Recognition of a VapC family toxin by a nanobody

A surface that mixes hydrocarbon with charge poses a double problem: a binder must cover the nonpolar groups while compensating any polar group it deprives of water. The target here, a type II toxin-antitoxin system VapC family toxin from Trichlorobacter, offers such a site, with leucine and methionine side chains lying among carboxylates. None of these binders has been made or assayed; structures and outcomes alike are computed.

Target sequence: MIVVLDASAAVGVTLMQPQAKPLISHLETASLVLTPDLFVSEVCNAFWKYRKANLLDREQAEQLLAMTLELPDRIESAADCYQEAFALAVRHQHPFYDTLYLVLARRHAATLLTIDKRLVALANSLEIQVAM

Starting nanobody: QVQLQESGGGLVQAGGSLKLSCTASGLTSSINAMGWFRQIARKKREFVASISLVLGITNYLDSVKGRFIISRDDAKNTLYLQMNSLKPEDTAVYYCAASKRLLRTRRPERYDYWGQGTQVTVSS

This is the structural model for those sequences.
Amino acid sequence: MIVVLDASAAVGVTLMQPQAKPLISHLETASLVLTPDLFVSEVCNAFWKYRKANLLDREQAEQLLAMTLELPDRIESAADCYQEAFALAVRHQHPFYDTLYLVLARRHAATLLTIDKRLVALANSLEIQVAM
Amino acid sequence: QVQLQESGGGLVQAGGSLKLSCTASGLTSSINAMGWFRQIARKKREFVASISLVLGITNYLDSVKGRFIISRDDAKNTLYLQMNSLKPEDTAVYYCAASKRLLRTRRPERYDYWGQGTQVTVSS
């Protein structure tokens, strides 16, 4: 099974958040874990926010960041899919960043792994497989 | 830059027990999972057990589940495999392995560092 991993799920798994626990089995059984290059920026920003809020010290944030960035097997370039992602974002009046994940999932017939309820709802409306 | 040294192998009668140890040294801070694999002559290395060091998730080969227990002593950087109710088919060279990966640690190609192996022989 091929999966597309979004930043919310990845950070949630690494932080052992309760809402991410159901996704661990999907990650364990996946044959290939894909994500768009936006993933790197989103994960970095998430841990920067934790550091800024004093929820993690510098060493903890750097370690968890590195662990989270090792979860995907392949990072796919937005340059390869931005036209399809933009068209989808315009058609459904949805933020472009989220549609990058959806386009990648659709192109690979993959299951999207996310804990973001908004992204789950959009994936379902587009008949893209999503695990929660 | 990570070195792994196994110990605790040997000859044991069927039904007996052994405890394997694997001590990690070097730049171990990058290691997120460890595991045990075994190899019977001329066969591919077979997954035996793994543990995620951060998440504490353990995985076992179905045929050893309930008989083998993987564990770790963080203070000693040592991985253990307690092998109980040993059978002749458990005879193999057992390898300790370490991975920078956090999950999907049943596959040998996901491991970055390997020990030299320790022989376990189970006589009937």

Numbering is sequential along each chain, not by an antibody scheme. The nanobody engages the site through its loops CDR1, CDR2 and CDR3. Each mutant derives from the running best, initially the starting design.

The first mutant combines Lys100Arg, Arg101Tyr and Arg110Trp in CDR3. Lys100 grazes target Glu70, Arg101 grazes Glu70, Pro72 and Asp73, and Arg110 forms a salt bridge with Asp73. Carrying these substitutions, the binder is predicted to be greatly impaired. No reliable pose emerges. Removing positive charge beside acidic residues may be responsible, but no substitution can be singled out.

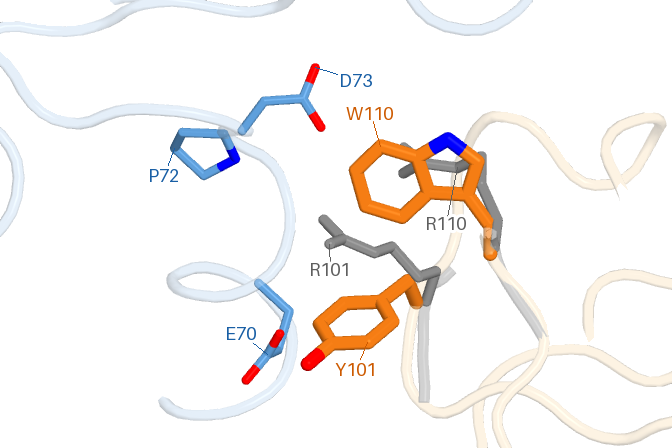
Arg101Tyr and Arg110Trp, laid onto the earlier pose near target Glu70, Pro72 and Asp73, with old side chains gray, new ones orange and target residues blue. Only one of the repeated predictions is pictured each time, with dashes for its possible hydrogen bonds; a bond that most other predictions lack is treated as absent in the text.

The next combines Ile57Tyr in CDR2 with Leu102Phe and Arg104Asn in CDR3. Ile57 rests on target Ile24 and Leu102 on Leu71, while Arg104 lies across Leu27, Glu28, Ala30 and Val33 and pairs with Asp73. If these substitutions were made, binding would probably be compromised. The modelled pose is too uncertain to say why.

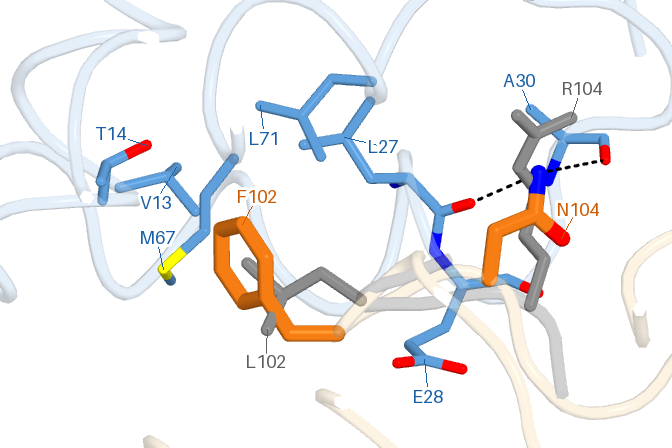
Arg104Asn and Leu102Phe, with target residues including Leu27, Glu28, Met67 and Leu71.

Asn59Arg replaces a CDR2 amide that hydrogen-bonds to target Glu28. This mutant is predicted to bind better, and becomes the running best. Arginine lies against Glu28 and forms a salt bridge with it. The charge pairing plausibly outweighs packing lost elsewhere, including that of binder Ile57 on target Ile24.

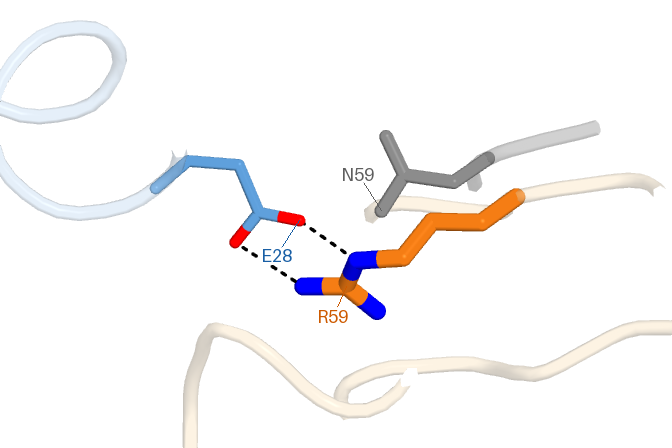
Asn59Arg beside target Glu28.

Leu102Pro alters a CDR3 residue that now contacts target Met67 and Leu71. With proline, the binder is improved in predicted binding, and the substitution is carried forward. The ring keeps both partners and adds Glu70, and binder Leu103 settles against Leu71, although binder Arg101 loses hydrogen bonds to the target backbone. Proline may suit this helical surface by being compact and stiffening the loop.

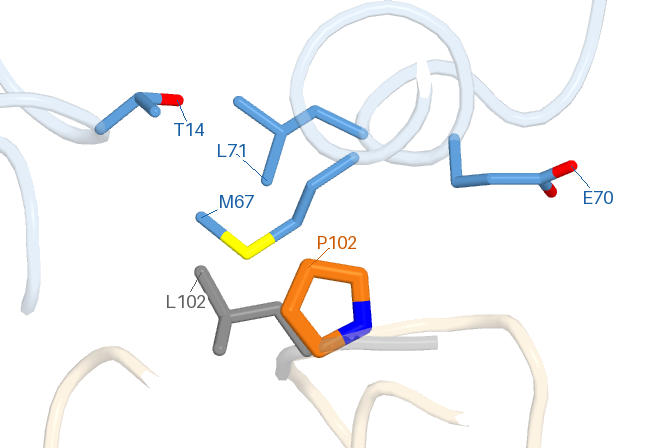
Leu102Pro with target Thr14, Met67, Glu70 and Leu71.

Arg59Ile exchanges the arginine paired with target Glu28 for a branched hydrocarbon. Were it made, binding would probably weaken. Isoleucine scarcely reaches Glu28, and binder Leu103 parts from target Leu71. The likely cost is leaving the carboxylate without a polar partner at this position.

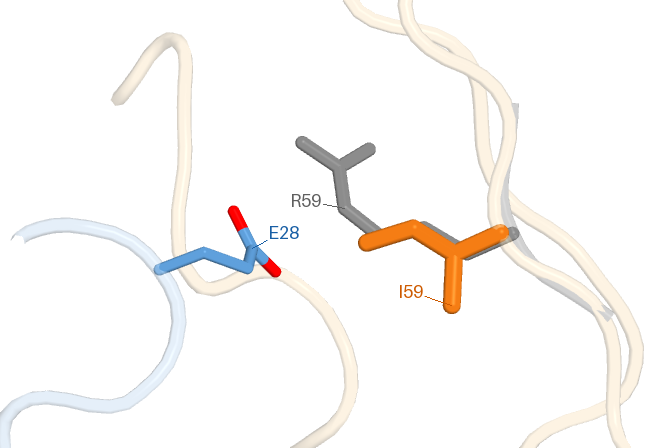
Arg59Ile beside target Glu28.

Pro102Tyr places a phenol where proline meets target Met67, Glu70 and Leu71. The prediction is that this mutant binds far worse. Tyrosine retains Met67 and Leu71 and hydrogen-bonds to target Thr14, but leaves Glu70. The new bond evidently does not compensate, perhaps because the loop loses the restraint and close fit of proline.

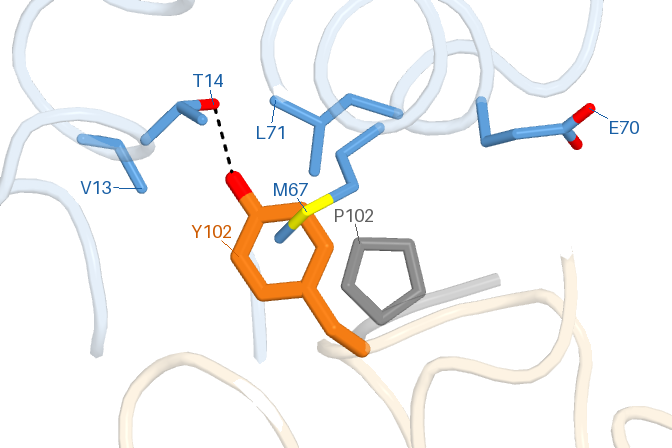
Pro102Tyr with target Val13, Thr14, Met67, Glu70 and Leu71.

Arg59Val again replaces the salt-bridge partner of target Glu28. Carrying valine, the binder is expected to be impaired relative to the running best. Valine only brushes Glu28, and binder Leu103 again loses target Leu71. New hydrogen bonds from binder Arg104 to the target backbone apparently cannot make up for the missing ion pair.

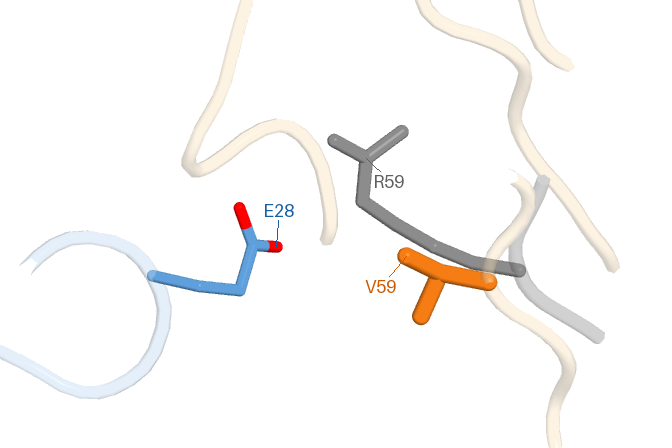
Arg59Val beside target Glu28.

Arg104Asn now appears alone. In the running best, this arginine contacts target Leu27, Glu28 and Val33, hydrogen-bonds to the backbone of Leu27 and Leu71, and pairs with Asp73, while its own backbone bonds to Glu28. If the substitution were made, binding would probably be about the same, and arginine stays. Asparagine keeps the packing and backbone bond with Glu28 and bonds to the backbone of target Ala30, while binder Ile57 and Leu103 gain packing. These gains may offset the lost salt bridge.

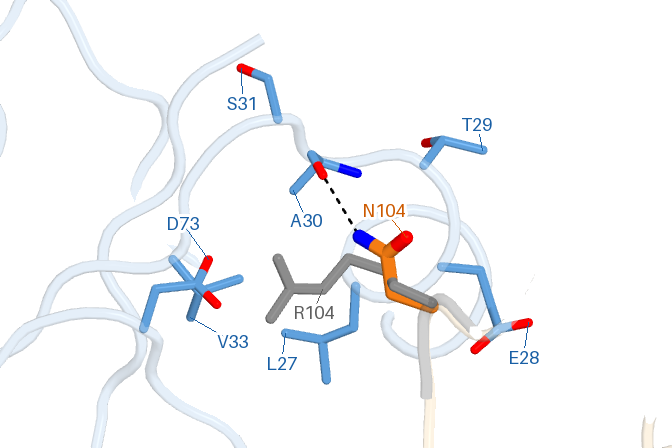
Arg104Asn with target residues including Leu27, Glu28, Ala30 and Asp73.

Arg104Gly removes the same side chain, which stretches from target Leu27 to Asp73. This mutant is computed to bind far worse. Glycine makes only glancing contact with Glu28, and the backbone hydrogen bond disappears, although other binder residues gain packing. A more flexible loop may no longer hold that bond in place.

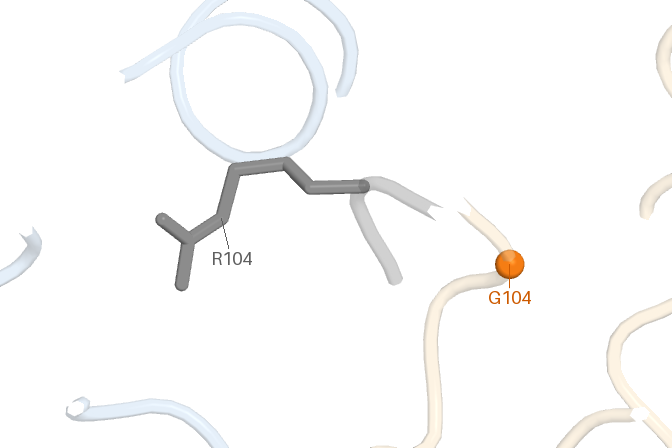
Arg104Gly, with the old binder laid onto the new pose and no target residue near enough to draw.

Arg104Leu puts a nonpolar side chain in place of the arginine that touches target Leu27, Glu28, Val33 and Asp73. With leucine, the binder is severely impaired in predicted binding. Its placement is unreliable, so contacts offer no explanation. Comparison with asparagine suggests that this position needs a side chain able to hydrogen-bond.

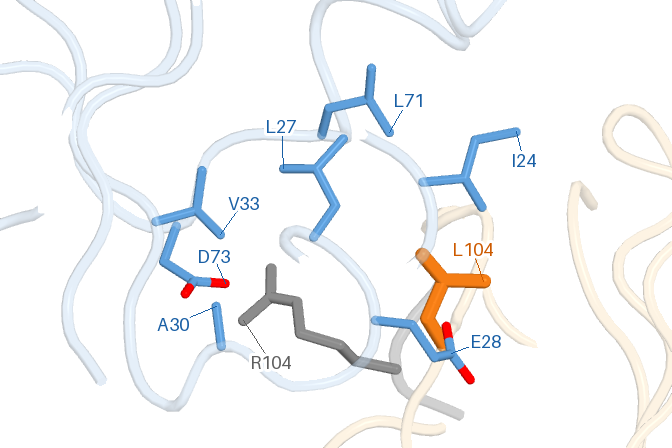
Arg104Leu, laid onto the earlier pose among target residues including Leu27, Glu28, Val33 and Asp73.

Asn32Tyr, Arg59His and Lys at position 101, written Arg101Lys, together alter all three loops. Asn32 in CDR1 touches target Met67, Arg59 pairs with Glu28, and Arg101 skims Glu70 and Asp73. If these substitutions were made, binding would probably improve, and all three enter the running best. Tyr32 spreads over target Ala66, Met67 and Glu70, His59 hydrogen-bonds to Glu28, and Lys101 forms a salt bridge with Glu70. Broader coverage of the helix and the new ion pair may both contribute, but their shares cannot be separated here.

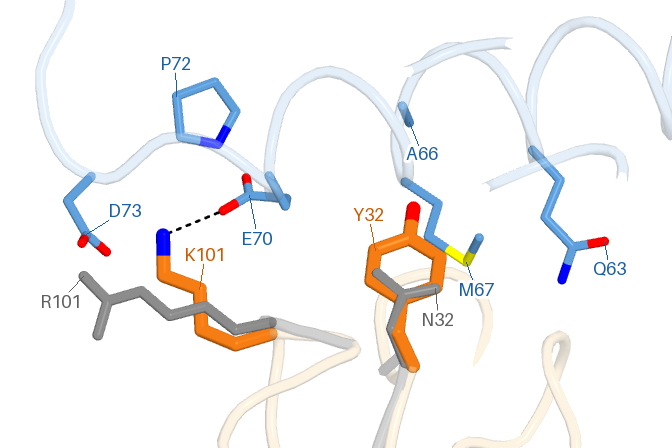
Asn32Tyr and Arg101Lys with target residues including Ala66, Met67 and Glu70.

Another mutant joins Tyr32Leu, Leu103Arg and Arg104Tyr. Tyr32 covers the helix around target Met67, Leu103 in CDR3 sits against Leu27, Glu28 and Leu71, and Arg104 links Glu28 and Asp73. It is predicted to bind far worse. Arg103 takes over the salt bridge with Asp73, Tyr104 hydrogen-bonds to target Ser31 and Asp73 but lacks the backbone bond to Glu28, and Leu32 misses Ala66. Binder Leu55 also loses packing. The new polar contacts seem a poor exchange for nonpolar ones, though the cause is not isolated.

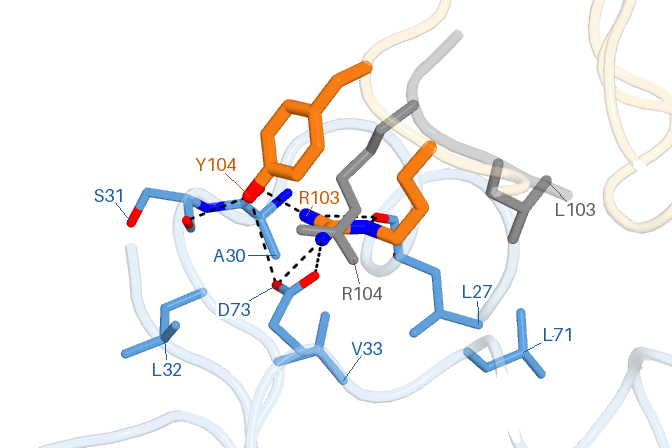
Arg104Tyr and Leu103Arg with target residues including Leu27, Ser31, Val33 and Asp73.

Pro102Phe sets an aromatic ring where proline rests on target Met67, Glu70 and Leu71. Carrying it, the binder is expected to be greatly impaired. Phenylalanine keeps Met67 and Leu71 and reaches target Val13 but leaves Glu70, while binder Tyr32 loses Ala66 and Glu70. As with tyrosine, added bulk or lost backbone restraint probably disturbs the fit.

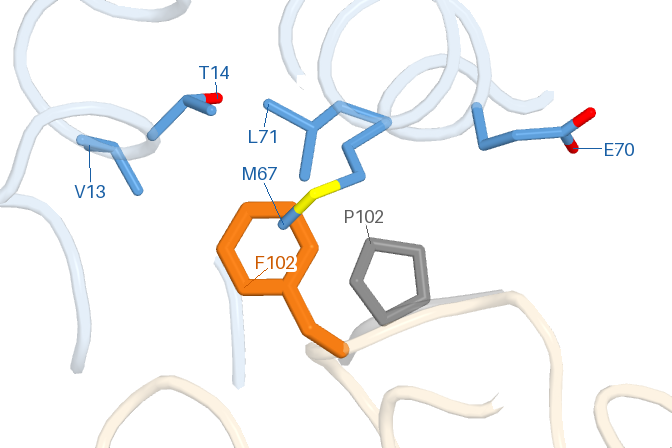
Pro102Phe with target Val13, Thr14, Met67, Glu70 and Leu71.

Tyr32Leu, taken alone, replaces the ring lying over target Ala66, Met67 and Glu70. Were it made, binding would probably be compromised. Leucine holds Met67 and Glu70 but not Ala66, and binder Leu55 loses target Val13 and Thr14. The broad ring thus appears to contribute, perhaps also by helping to seat CDR2.

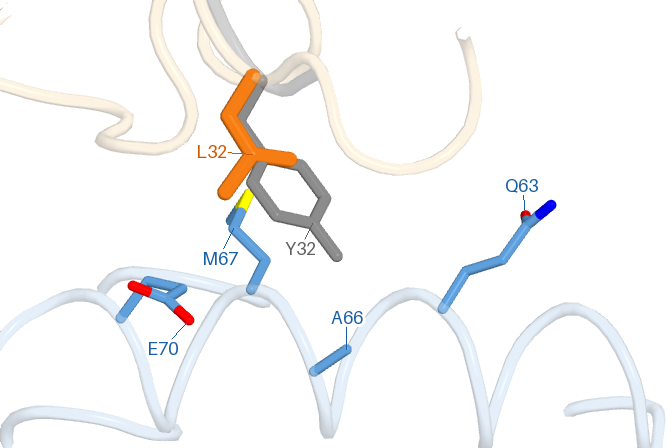
Tyr32Leu with target Gln63, Ala66, Met67 and Glu70.

Ser29Gln in CDR1 accompanies Leu103His and Arg104Lys. Ser29 lightly touches target Gln63, Leu103 contacts Leu27, Glu28 and Leu71, and Arg104 spans Leu27, Glu28, Val33 and Asp73. This mutant is modelled as binding far worse. Gln29 finds no lasting partner, and His103 engages only Leu71. Lys104 preserves the bonds to Glu28 and Asp73, but neither it nor His103 covers Leu27, and binder Tyr32 and Leu55 lose some packing. Reduced nonpolar contact is a plausible cause, though no single substitution can be blamed.

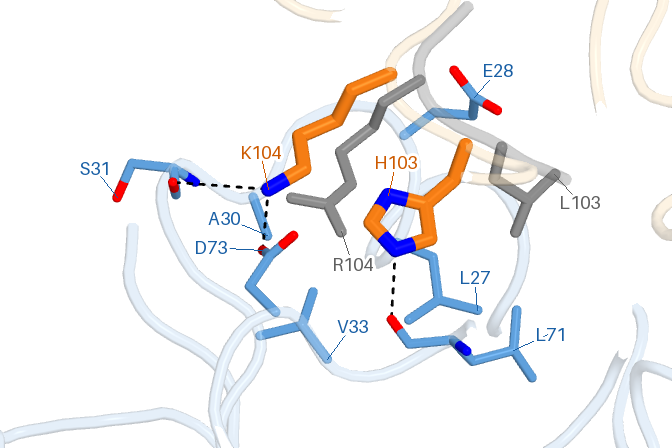
Arg104Lys and Leu103His with target residues including Leu27, Glu28, Leu71 and Asp73.

The best design overall carries Asn32Tyr, Asn59His, Arg101Lys and Leu102Pro. It is predicted to bind far better than the starting nanobody, and its interface is modelled with confidence.

Final sequence: QVQLQESGGGLVQAGGSLKLSCTASGLTSSIYAMGWFRQIARKKREFVASISLVLGITHYLDSVKGRFIISRDDAKNTLYLQMNSLKPEDTAVYYCAASKKPLRTRRPERYDYWGQGTQVTVSS

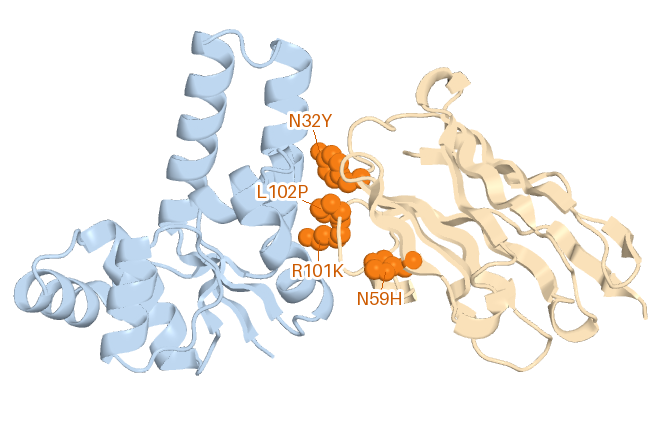
The final complex, with the target pale blue, the binder pale orange and side chains that differ from the start as orange spheres.

The predictions favor a binder that fits the nonpolar surface closely and gives the neighboring carboxylates polar partners. On the target helix bearing Met67 and Leu71, they favor a broad ring at binder position 32 and proline at 102. Binder Val54, Leu55, Ile57 and Leu103 supply further nonpolar contact, although none is varied alone. Position 59 is best served by a hydrogen-bond donor or cation facing target Glu28, while binder Lys101 and Arg110 pair with target Glu70 and Asp73, respectively. Position 104 calls for a polar side chain, arginine or asparagine, that preserves the backbone bond to Glu28. The predictions disfavor aromatic residues at 102, branched hydrocarbons at 59, and glycine or leucine at 104. Less certainly, since the evidence comes from combined substitutions, they also disfavor polar replacements for Leu103 and the joint removal of positive charge at 101 and 110.